# Reviewing a nanobody interface with dynein light chain

On dynein light chain, the nanobody covered a largely charged surface formed by two helices and the loop joining them, with a neighbouring turn between strands at one edge. All structures here, and the interface ratings behind every outcome, were computed rather than measured.

Target sequence: MADEKSTPTQATIKSADMADEMQKVAIQTAIDALEKHEIEKDIAAYIKRDFDKRYGPTWHVVVGKSFGSFCTHESGHFVYFYLGSIAILLFKAG

Starting nanobody: QVQLQESGGGLVQPGGSLRLSCAASGFSISDYNMYWVRQAPEKGLEWVSTILHLSNLTYYADSVKGRFTVSRDNAKNTLYLQMNSLKPEDAAQYYCAKRLSPRSESPDLYRGQGTQVTVSS

The two are predicted to dock like this:
């Protein structure tokens, strides 16, 4: 895949319980995943693995255009946001 | 059979505009990140633009940012590149491209035969 030089940072935070710096990492990690992977499951796996490595297990990720969710998460470890038309739910539980 | 067919190239004066089309068959462009790349004579392949299929986010090389716009029409299975304010440096064979498959580990891209853009100096 060709390298992209200028990645836009258009994210719409819908709901967050997460430190601002960690939210920035989540957004950038998701942008990287979208550039590298073309299937929702692979994108979710990329983000989950990165966050487990950075912040310790156990993170969970859902990627899709439309889904309902209701989850219990560790305090300070939840973000739900859009990048363009794709939604990303990222949280730590367990 | 996967095919990409580029069209819309031609001769244009500096400052002019062209709209390139890339008709896809054998697959749905909505399932793939799509790319525009170009090659000038005796030069390597240069990335121009990307559109991500899940998010519809778009990306551009610095040399074309603000002048080129990538878009697609999923109903027509066609990718577009609107090129405005063309410069002599933009003259090249333009190709649309995609990964070999959505889950391919290979960096290689499948590309069409291309369409020639010539800008008078």
């Amino acid at each position: 895949m060709a390298d992209e030089k200028s990645t836009p940072t258009q994210a719409t935070i819908k709901s967050a319980d997460m430190a601002d710096e960690m939210q920035k990492v989540a957004i950038q990690t998701a942008i990287d995943a979208l550039e590298k992977h073309e299937i929702e499951k692979d994108i979710a796996a990329y983000i989950k693995r990165d966050f487990d490595k950075r912040y310790g297990p156990t993170w969970h990720v859902v990627v899709g255009k439309s889904f309902g969710s209701f989850c219990t998460h560790e305090s300070g470890h939840f973000v739900y946001f859009y990048l363009g038309s794709i939604a990303i739910l990222l949280f730590k539980a367990g | 059979q996967v095919q990409l067919q580029e069209s819309g190239g031609g001769l244009v004066q500096p400052g002019g505009s062209l709209r390139l089309s890339c008709a896809a068959s054998g697959f749905s462009i909505s399932d793939y990140n799509m790319y525009w790349v170009r090659q000038a004579p005796e030069k390597g392949l240069e990335w121009v633009s990307t559109i991500l299929h899940l998010s519809n986010l778009t990306y551009y090389a610095d040399s074309v940012k603000g002048r080129f716009t990538v878009s697609r029409d999923n109903a027509k299975n066609t990718l577009y590149l609107q090129m405005n304010s063309l410069k002599p440096e933009d003259a090249a064979q333009y190709y649309c491209a995609k990964r070999l498959s959505p889950r391919s580990e290979s960096p290689d891209l499948y590309r069409g035969q291309g369409t020639q853009v010539t800008v008078s100096s």

Numbering runs sequentially along each chain and follows no antibody scheme. At the start, the binder's CDR2 lay against target helix residues L34, E35 and E40 and reached S85 in the turn. All three CDRs met target E38 in the joining loop, while CDR3 also covered I39 and D42. Each step made one replacement in the best design so far.

## Step 1: L to Y at position 52

Changing L to Y at position 52, in CDR2, scored below the starting design. The leucine had rested against target L34 and E35, whereas the tyrosine variant could not be placed reliably. A broad, polar-tipped ring may have fitted this helix surface poorly.

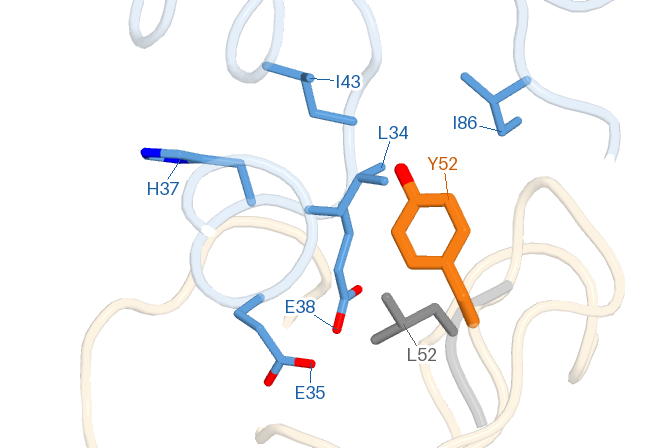
L to Y at position 52, with the old side chain gray, the new one orange and target residues, including L34 and E35, blue. Here and below, any dashes link polar atoms that lie close in one sampled model; only those that persist from model to model count as bonds in the text.

## Step 2: N to G at position 33

In CDR1, N to G at position 33 scored below the start. The asparagine had leaned on target E38 and hydrogen-bonded to it through its own backbone. Glycine left the binding arrangement uncertain, perhaps because it removed the packing and loosened the loop.

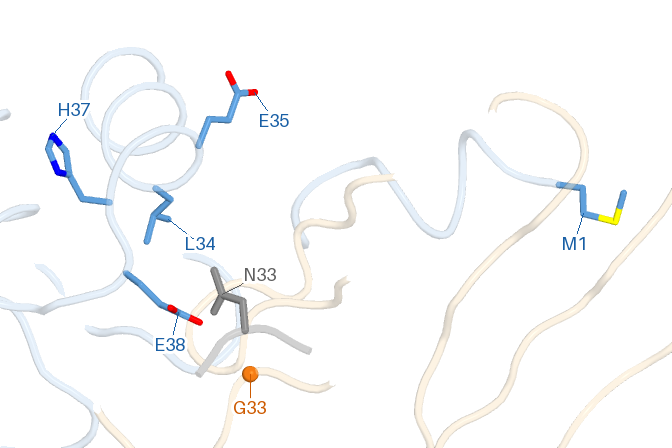
N to G at position 33, near target L34, E35, H37 and E38.

## Step 3: L to V at position 52

The variant with L to V at position 52 scored below the starting design. It gave no dependable model of the complex. Valine is hydrophobic too, but shorter and branched nearer the backbone, so contact with target L34 and E35 probably depended on leucine's particular shape.

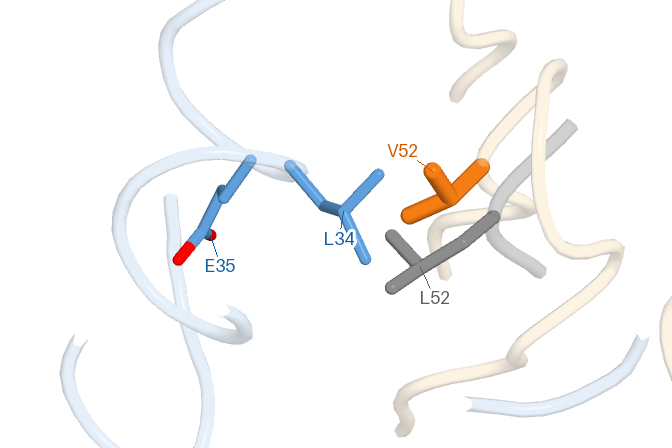
L to V at position 52, beside target L34 and E35.

## Step 4: P to F at position 102

A CDR3 replacement, P to F at position 102, scored below the start. Proline had touched target I39, and with phenylalanine the nanobody's placement became unclear. The large ring may have been hard to accommodate beside the target loop.

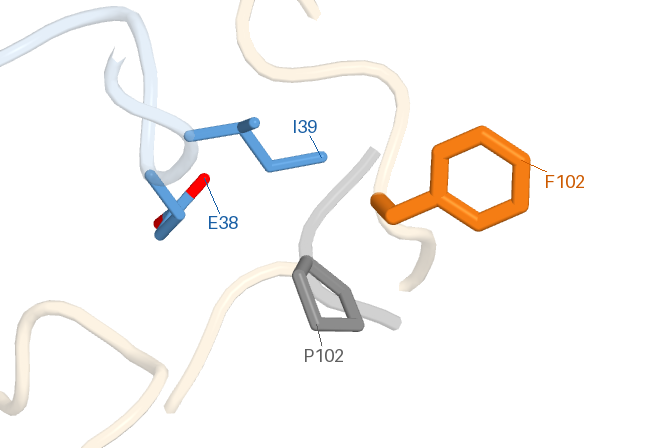
P to F at position 102, with target E38 and I39.

## Step 5: Y to Q at position 59

With Y to Q at position 59, in CDR2, the design scored far above the start and became the best design so far. Tyrosine had hydrogen-bonded to target E35 and lain against S6, P8 and E35. Glutamine kept the bond and the packing at E35 but gave up S6 and P8. A slim, flexible amide may have served this helix glutamate better than a rigid ring.

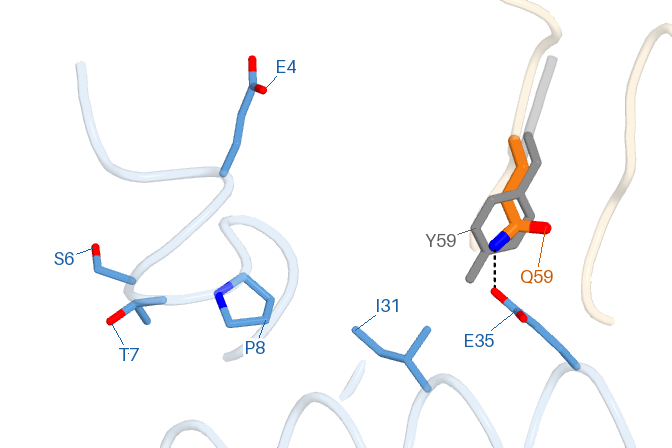
Y to Q at position 59, among target S6, P8, I31 and E35.

## Step 6: R to G at position 103

R to G at position 103, in CDR3, scored below the Q59 design. Arginine had covered target I39 and formed a salt bridge with D42, despite sitting near the positive K41. Glycine only grazed E38 and I39. Binder L54 also lost contacts with target L34 and K65, and binder N56 lost a hydrogen bond to target S85. The salt bridge and packing seemed to outweigh any repulsion from K41.

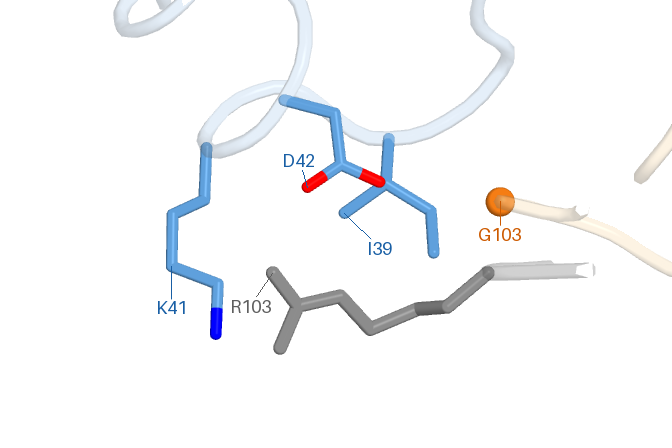
R to G at position 103, facing target I39, K41 and D42.

## Step 7: H to S at position 53

The CDR2 replacement H to S at position 53 scored below the best design so far. Histidine had pressed against target E38 and hydrogen-bonded to its backbone, while serine hardly reached it. Binder N33 and R99 gained bonds to the target E35 backbone, and binder L54 gained contact with target I43 but lost its bond to K65. These shifts apparently did not make up for the shorter side chain.

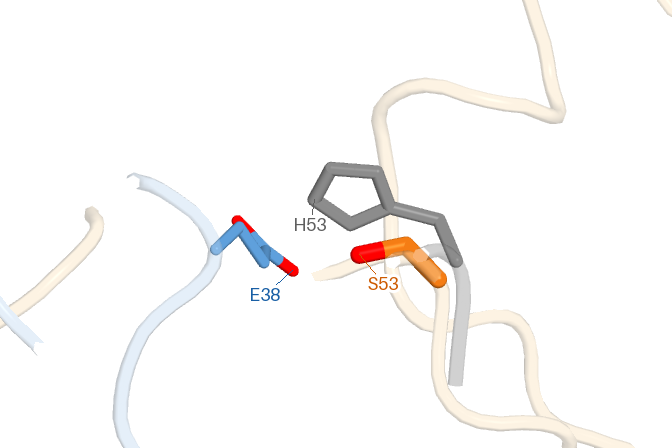
H to S at position 53, next to target E38.

## Step 8: N to P at position 33

After N to P at position 33, the score fell far below that of the Q59 design. There, asparagine had hydrogen-bonded to the target L34 backbone and rested on E38. The variant had no trustworthy placement. Proline cannot donate a hydrogen bond and restricts the backbone, either of which could have mattered.

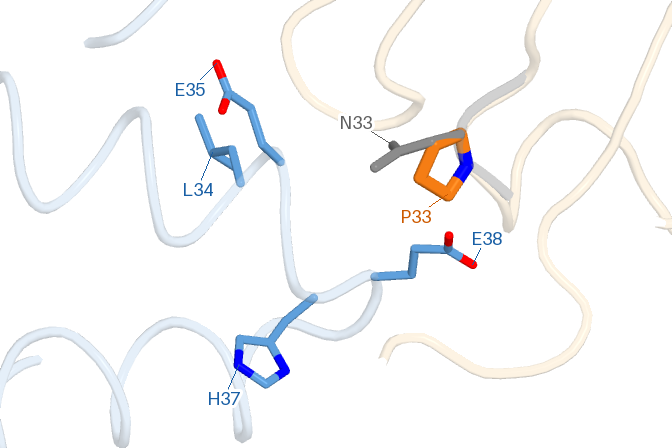
N to P at position 33, overlaid on the earlier design's pose, with target L34 and E38.

## Step 9: P to S at position 102

P to S at position 102 scored about level with the best design so far and was not carried forward. Packing against target I39 dwindled to a light touch on E38 and I39. Binder E105 gained contact with target H37, while binder L54 lost its bond to target K65. Proline itself thus seemed dispensable, with a small substitute tolerated better than bulky phenylalanine.

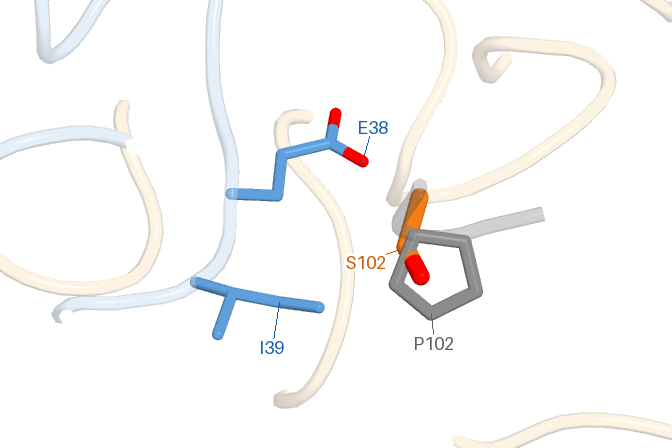
P to S at position 102, alongside target E38 and I39.

## Step 10: L to Y at position 54

Changing L to Y at position 54, in CDR2, scored far below the Q59 design. Leucine had nestled among target L34, E40 and I86, with its backbone hydrogen-bonded to target K65 and S85. No reliable complex emerged for tyrosine, whose ring may have been too large for this space between the helices and the turn.

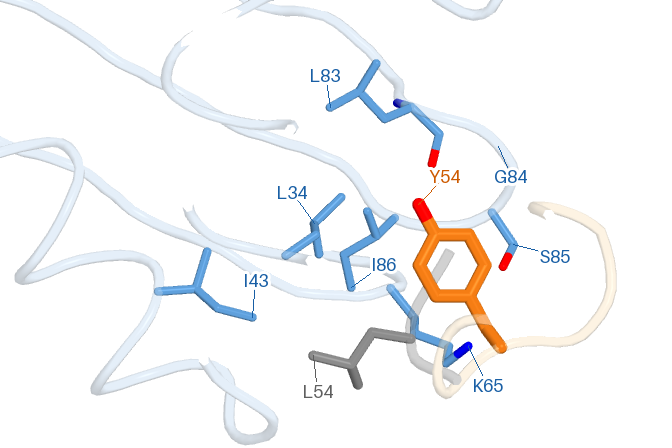
L to Y at position 54, superimposed on the earlier design's pose, with target L34, K65, S85 and I86.

## Step 11: R to S at position 103

The design carrying R to S at position 103 scored below the best design so far. Serine hydrogen-bonded to target H37 and D42, touched H37 and bonded to E38 through its own backbone. Elsewhere, binder N33 gained a bond to the target E35 backbone and binder L54 lost its bond to target K65. As with glycine, the D42 salt bridge and I39 packing were gone, and neutral hydrogen bonds appeared to be an inadequate substitute.

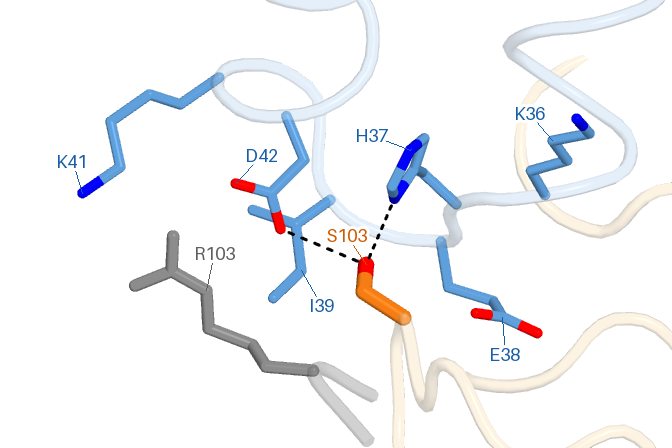
R to S at position 103, near target H37, E38, I39 and D42.

## Step 12: L to R at position 52

L to R at position 52 put the score far below that of the Q59 design. The prediction did not settle on a credible arrangement. Where leucine had met target L34 and E35, a long charged side chain probably suited the hydrophobic contact poorly, even with a glutamate nearby.

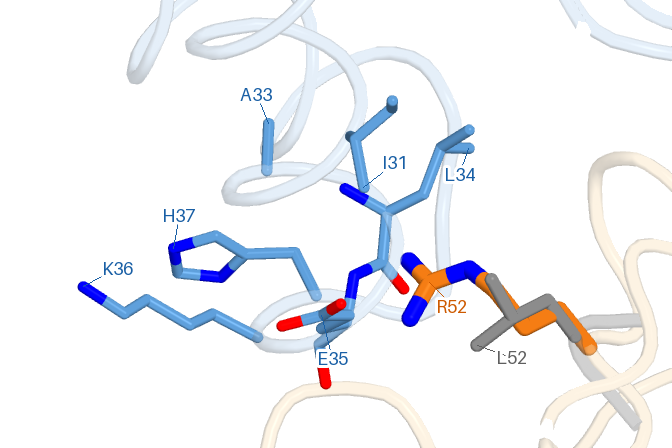
L to R at position 52, laid over the earlier design's pose, with target I31, L34 and E35.

## Step 13: S to G at position 55

In CDR2, S to G at position 55 scored far below the best design so far. Serine's backbone had hydrogen-bonded to both the backbone and the side chain of target S85. Glycine could in principle do the same, yet the variant's position on the target was uncertain. Added flexibility may have unsettled this turn of the binder.

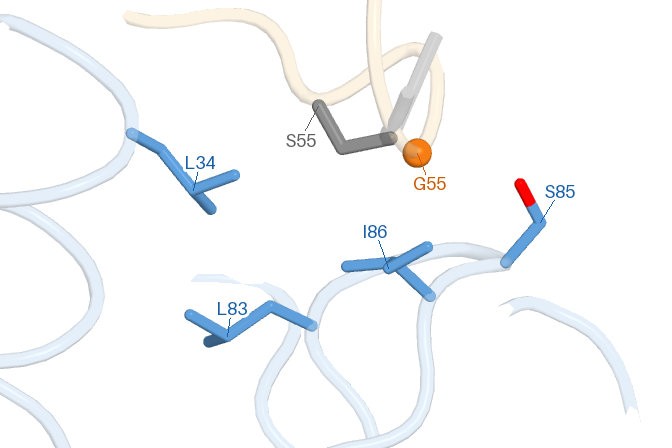
S to G at position 55, beside target L34, L83, S85 and I86.

## Step 14: S to A at position 55

S to A at position 55 scored above the Q59 design and was carried forward. Alanine preserved the backbone bonds to target S85 and added packing against L34, a contact that binder L54 gave up. Its methyl group plausibly suited that hydrophobic neighbour better than a hydroxyl, while restraining the backbone more than glycine.

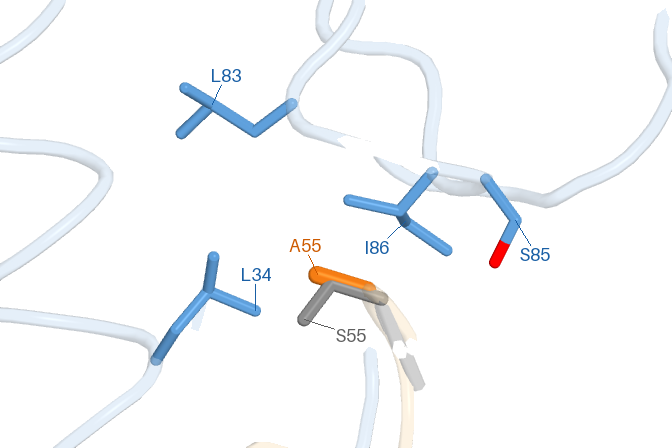
S to A at position 55, beside target L34, L83, S85 and I86.

## Step 15: L to R at position 52

Repeated on the design with A55 and Q59, L to R at position 52 scored far below that design. Leucine had still been lying against target L34 and E35, and arginine again yielded no dependable placement. The nearby alanine had not made this position more tolerant of it.

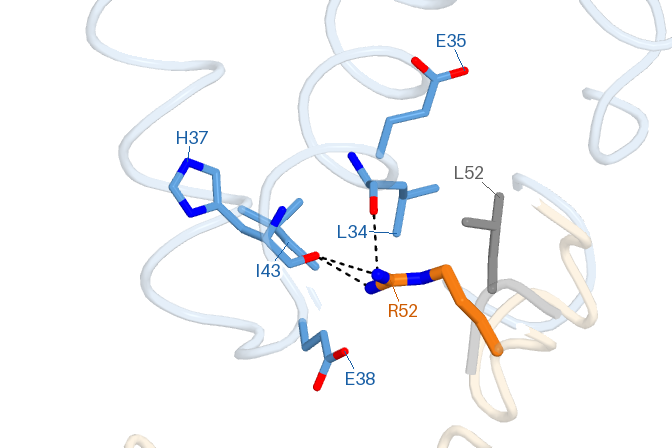
L to R at position 52, with target L34, E35, E38 and I43.

## Step 16: N to D at position 33

The replacement N to D at position 33 scored far below the best design so far. Asparagine had bonded to the target L34 backbone, besides meeting E38 through packing and a bond from its own backbone. The variant's contacts could not be established. Aspartate has a similar shape, but its negative charge beside E38 and its lack of a side-chain hydrogen-bond donor were likely liabilities.

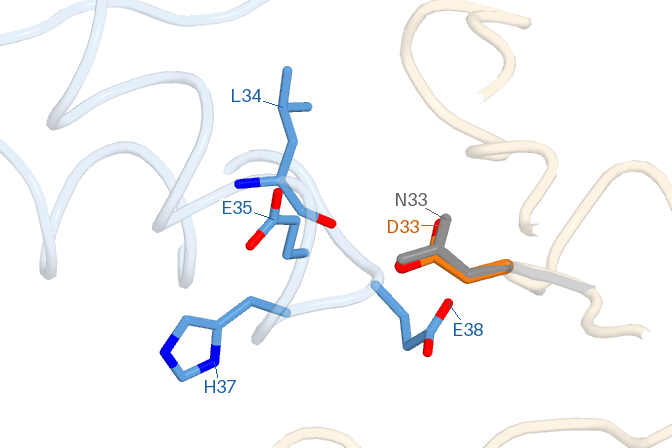
N to D at position 33, overlaid on the earlier design's pose, with target L34, E35 and E38.

## Step 17: Q to H at position 59

With Q to H at position 59, the variant scored far below the best design so far. Histidine retained a hydrogen bond to target E35 but lost glutamine's packing against it. That small difference hardly explained so large a drop, although both rings tried here, tyrosine and histidine, fared much worse than the flexible amide.

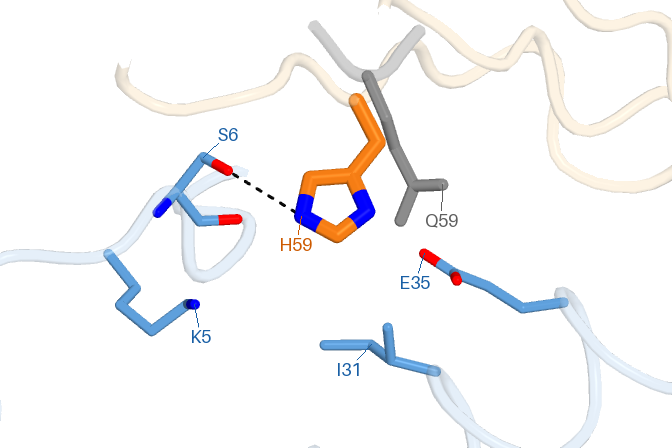
Q to H at position 59, near target S6, I31 and E35.

## Step 18: L to R at position 54

L to R at position 54 scored far below the design with A55 and Q59. Leucine had contacted target I39 and E40, with backbone bonds to K65 and S85. Arginine formed a salt bridge with E40, touched I43 and bonded to the E38 backbone, but lost I39 and K65. Binder Y32 and A55 gained contacts with target E38 and L83, respectively, while binder R99 lost its packing and salt bridge with E38. Accommodating the long side chain may have cost more than the new charge pair returned.

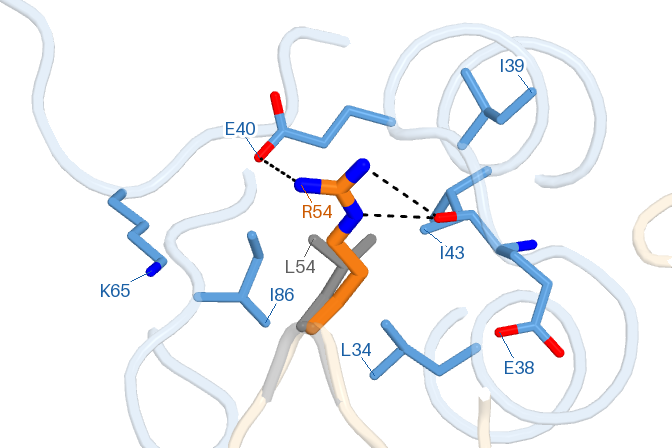
L to R at position 54, among target E38, I39, E40, I43 and K65.

## Step 19: R to K at position 99

In CDR3, R to K at position 99 scored above the best design so far and was kept. Arginine had lain against target E38 and formed a salt bridge with it. Lysine kept the packing, lost the bridge and hydrogen-bonded to the target K36 backbone. Its compact amine may have fitted better, though the contacts alone did not explain the gain, since arginine had made that same bond in the starting design.

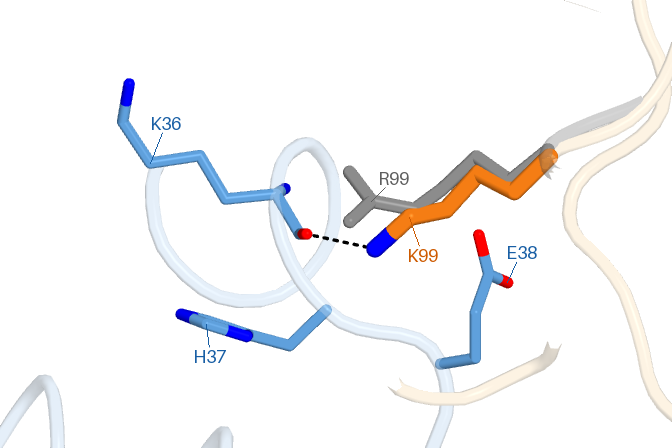
R to K at position 99, facing target K36, H37 and E38.

## The design with A55, Q59 and K99

The best design overall combined Y to Q at position 59, S to A at position 55 and R to K at position 99. It scored far above the start, and its interface was predicted with confidence.

Final nanobody: QVQLQESGGGLVQPGGSLRLSCAASGFSISDYNMYWVRQAPEKGLEWVSTILHLANLTQYADSVKGRFTVSRDNAKNTLYLQMNSLKPEDAAQYYCAKKLSPRSESPDLYRGQGTQVTVSS

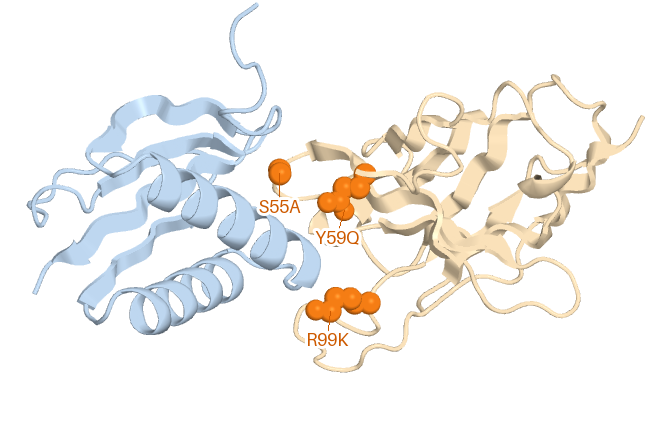
The whole final complex, with the target pale blue, the binder pale orange and the changed side chains A55, Q59 and K99 as orange spheres.

## What the predictions favored

Against the target's helices and turn, the predictions favored a closely fitting CDR2: leucine at binder positions 52 and 54, and a small alanine at 55 that touched target L34 while its backbone held S85. Binder L57 added contacts with target Q10, L83 and G84 but was never varied. At position 59, a flexible amide was the preferred partner for target E35.

Around target E38, the favored binder residues were the hydrogen-bond donors N33, H53 and K99, each reaching the target backbone. Binder R103 supplied a long positive side chain across target I39 to D42, while position 102 accepted proline or serine.

The predictions argued against tyrosine or arginine at 52 and 54, valine at 52, aromatic rings at 59 and 102, glycine at 33, 55 and 103, serine at 53 and 103, and proline or aspartate at 33. Despite the acidic residues on this surface, they favored positive charge at 99 and 103 but not in place of the CDR2 leucines tested.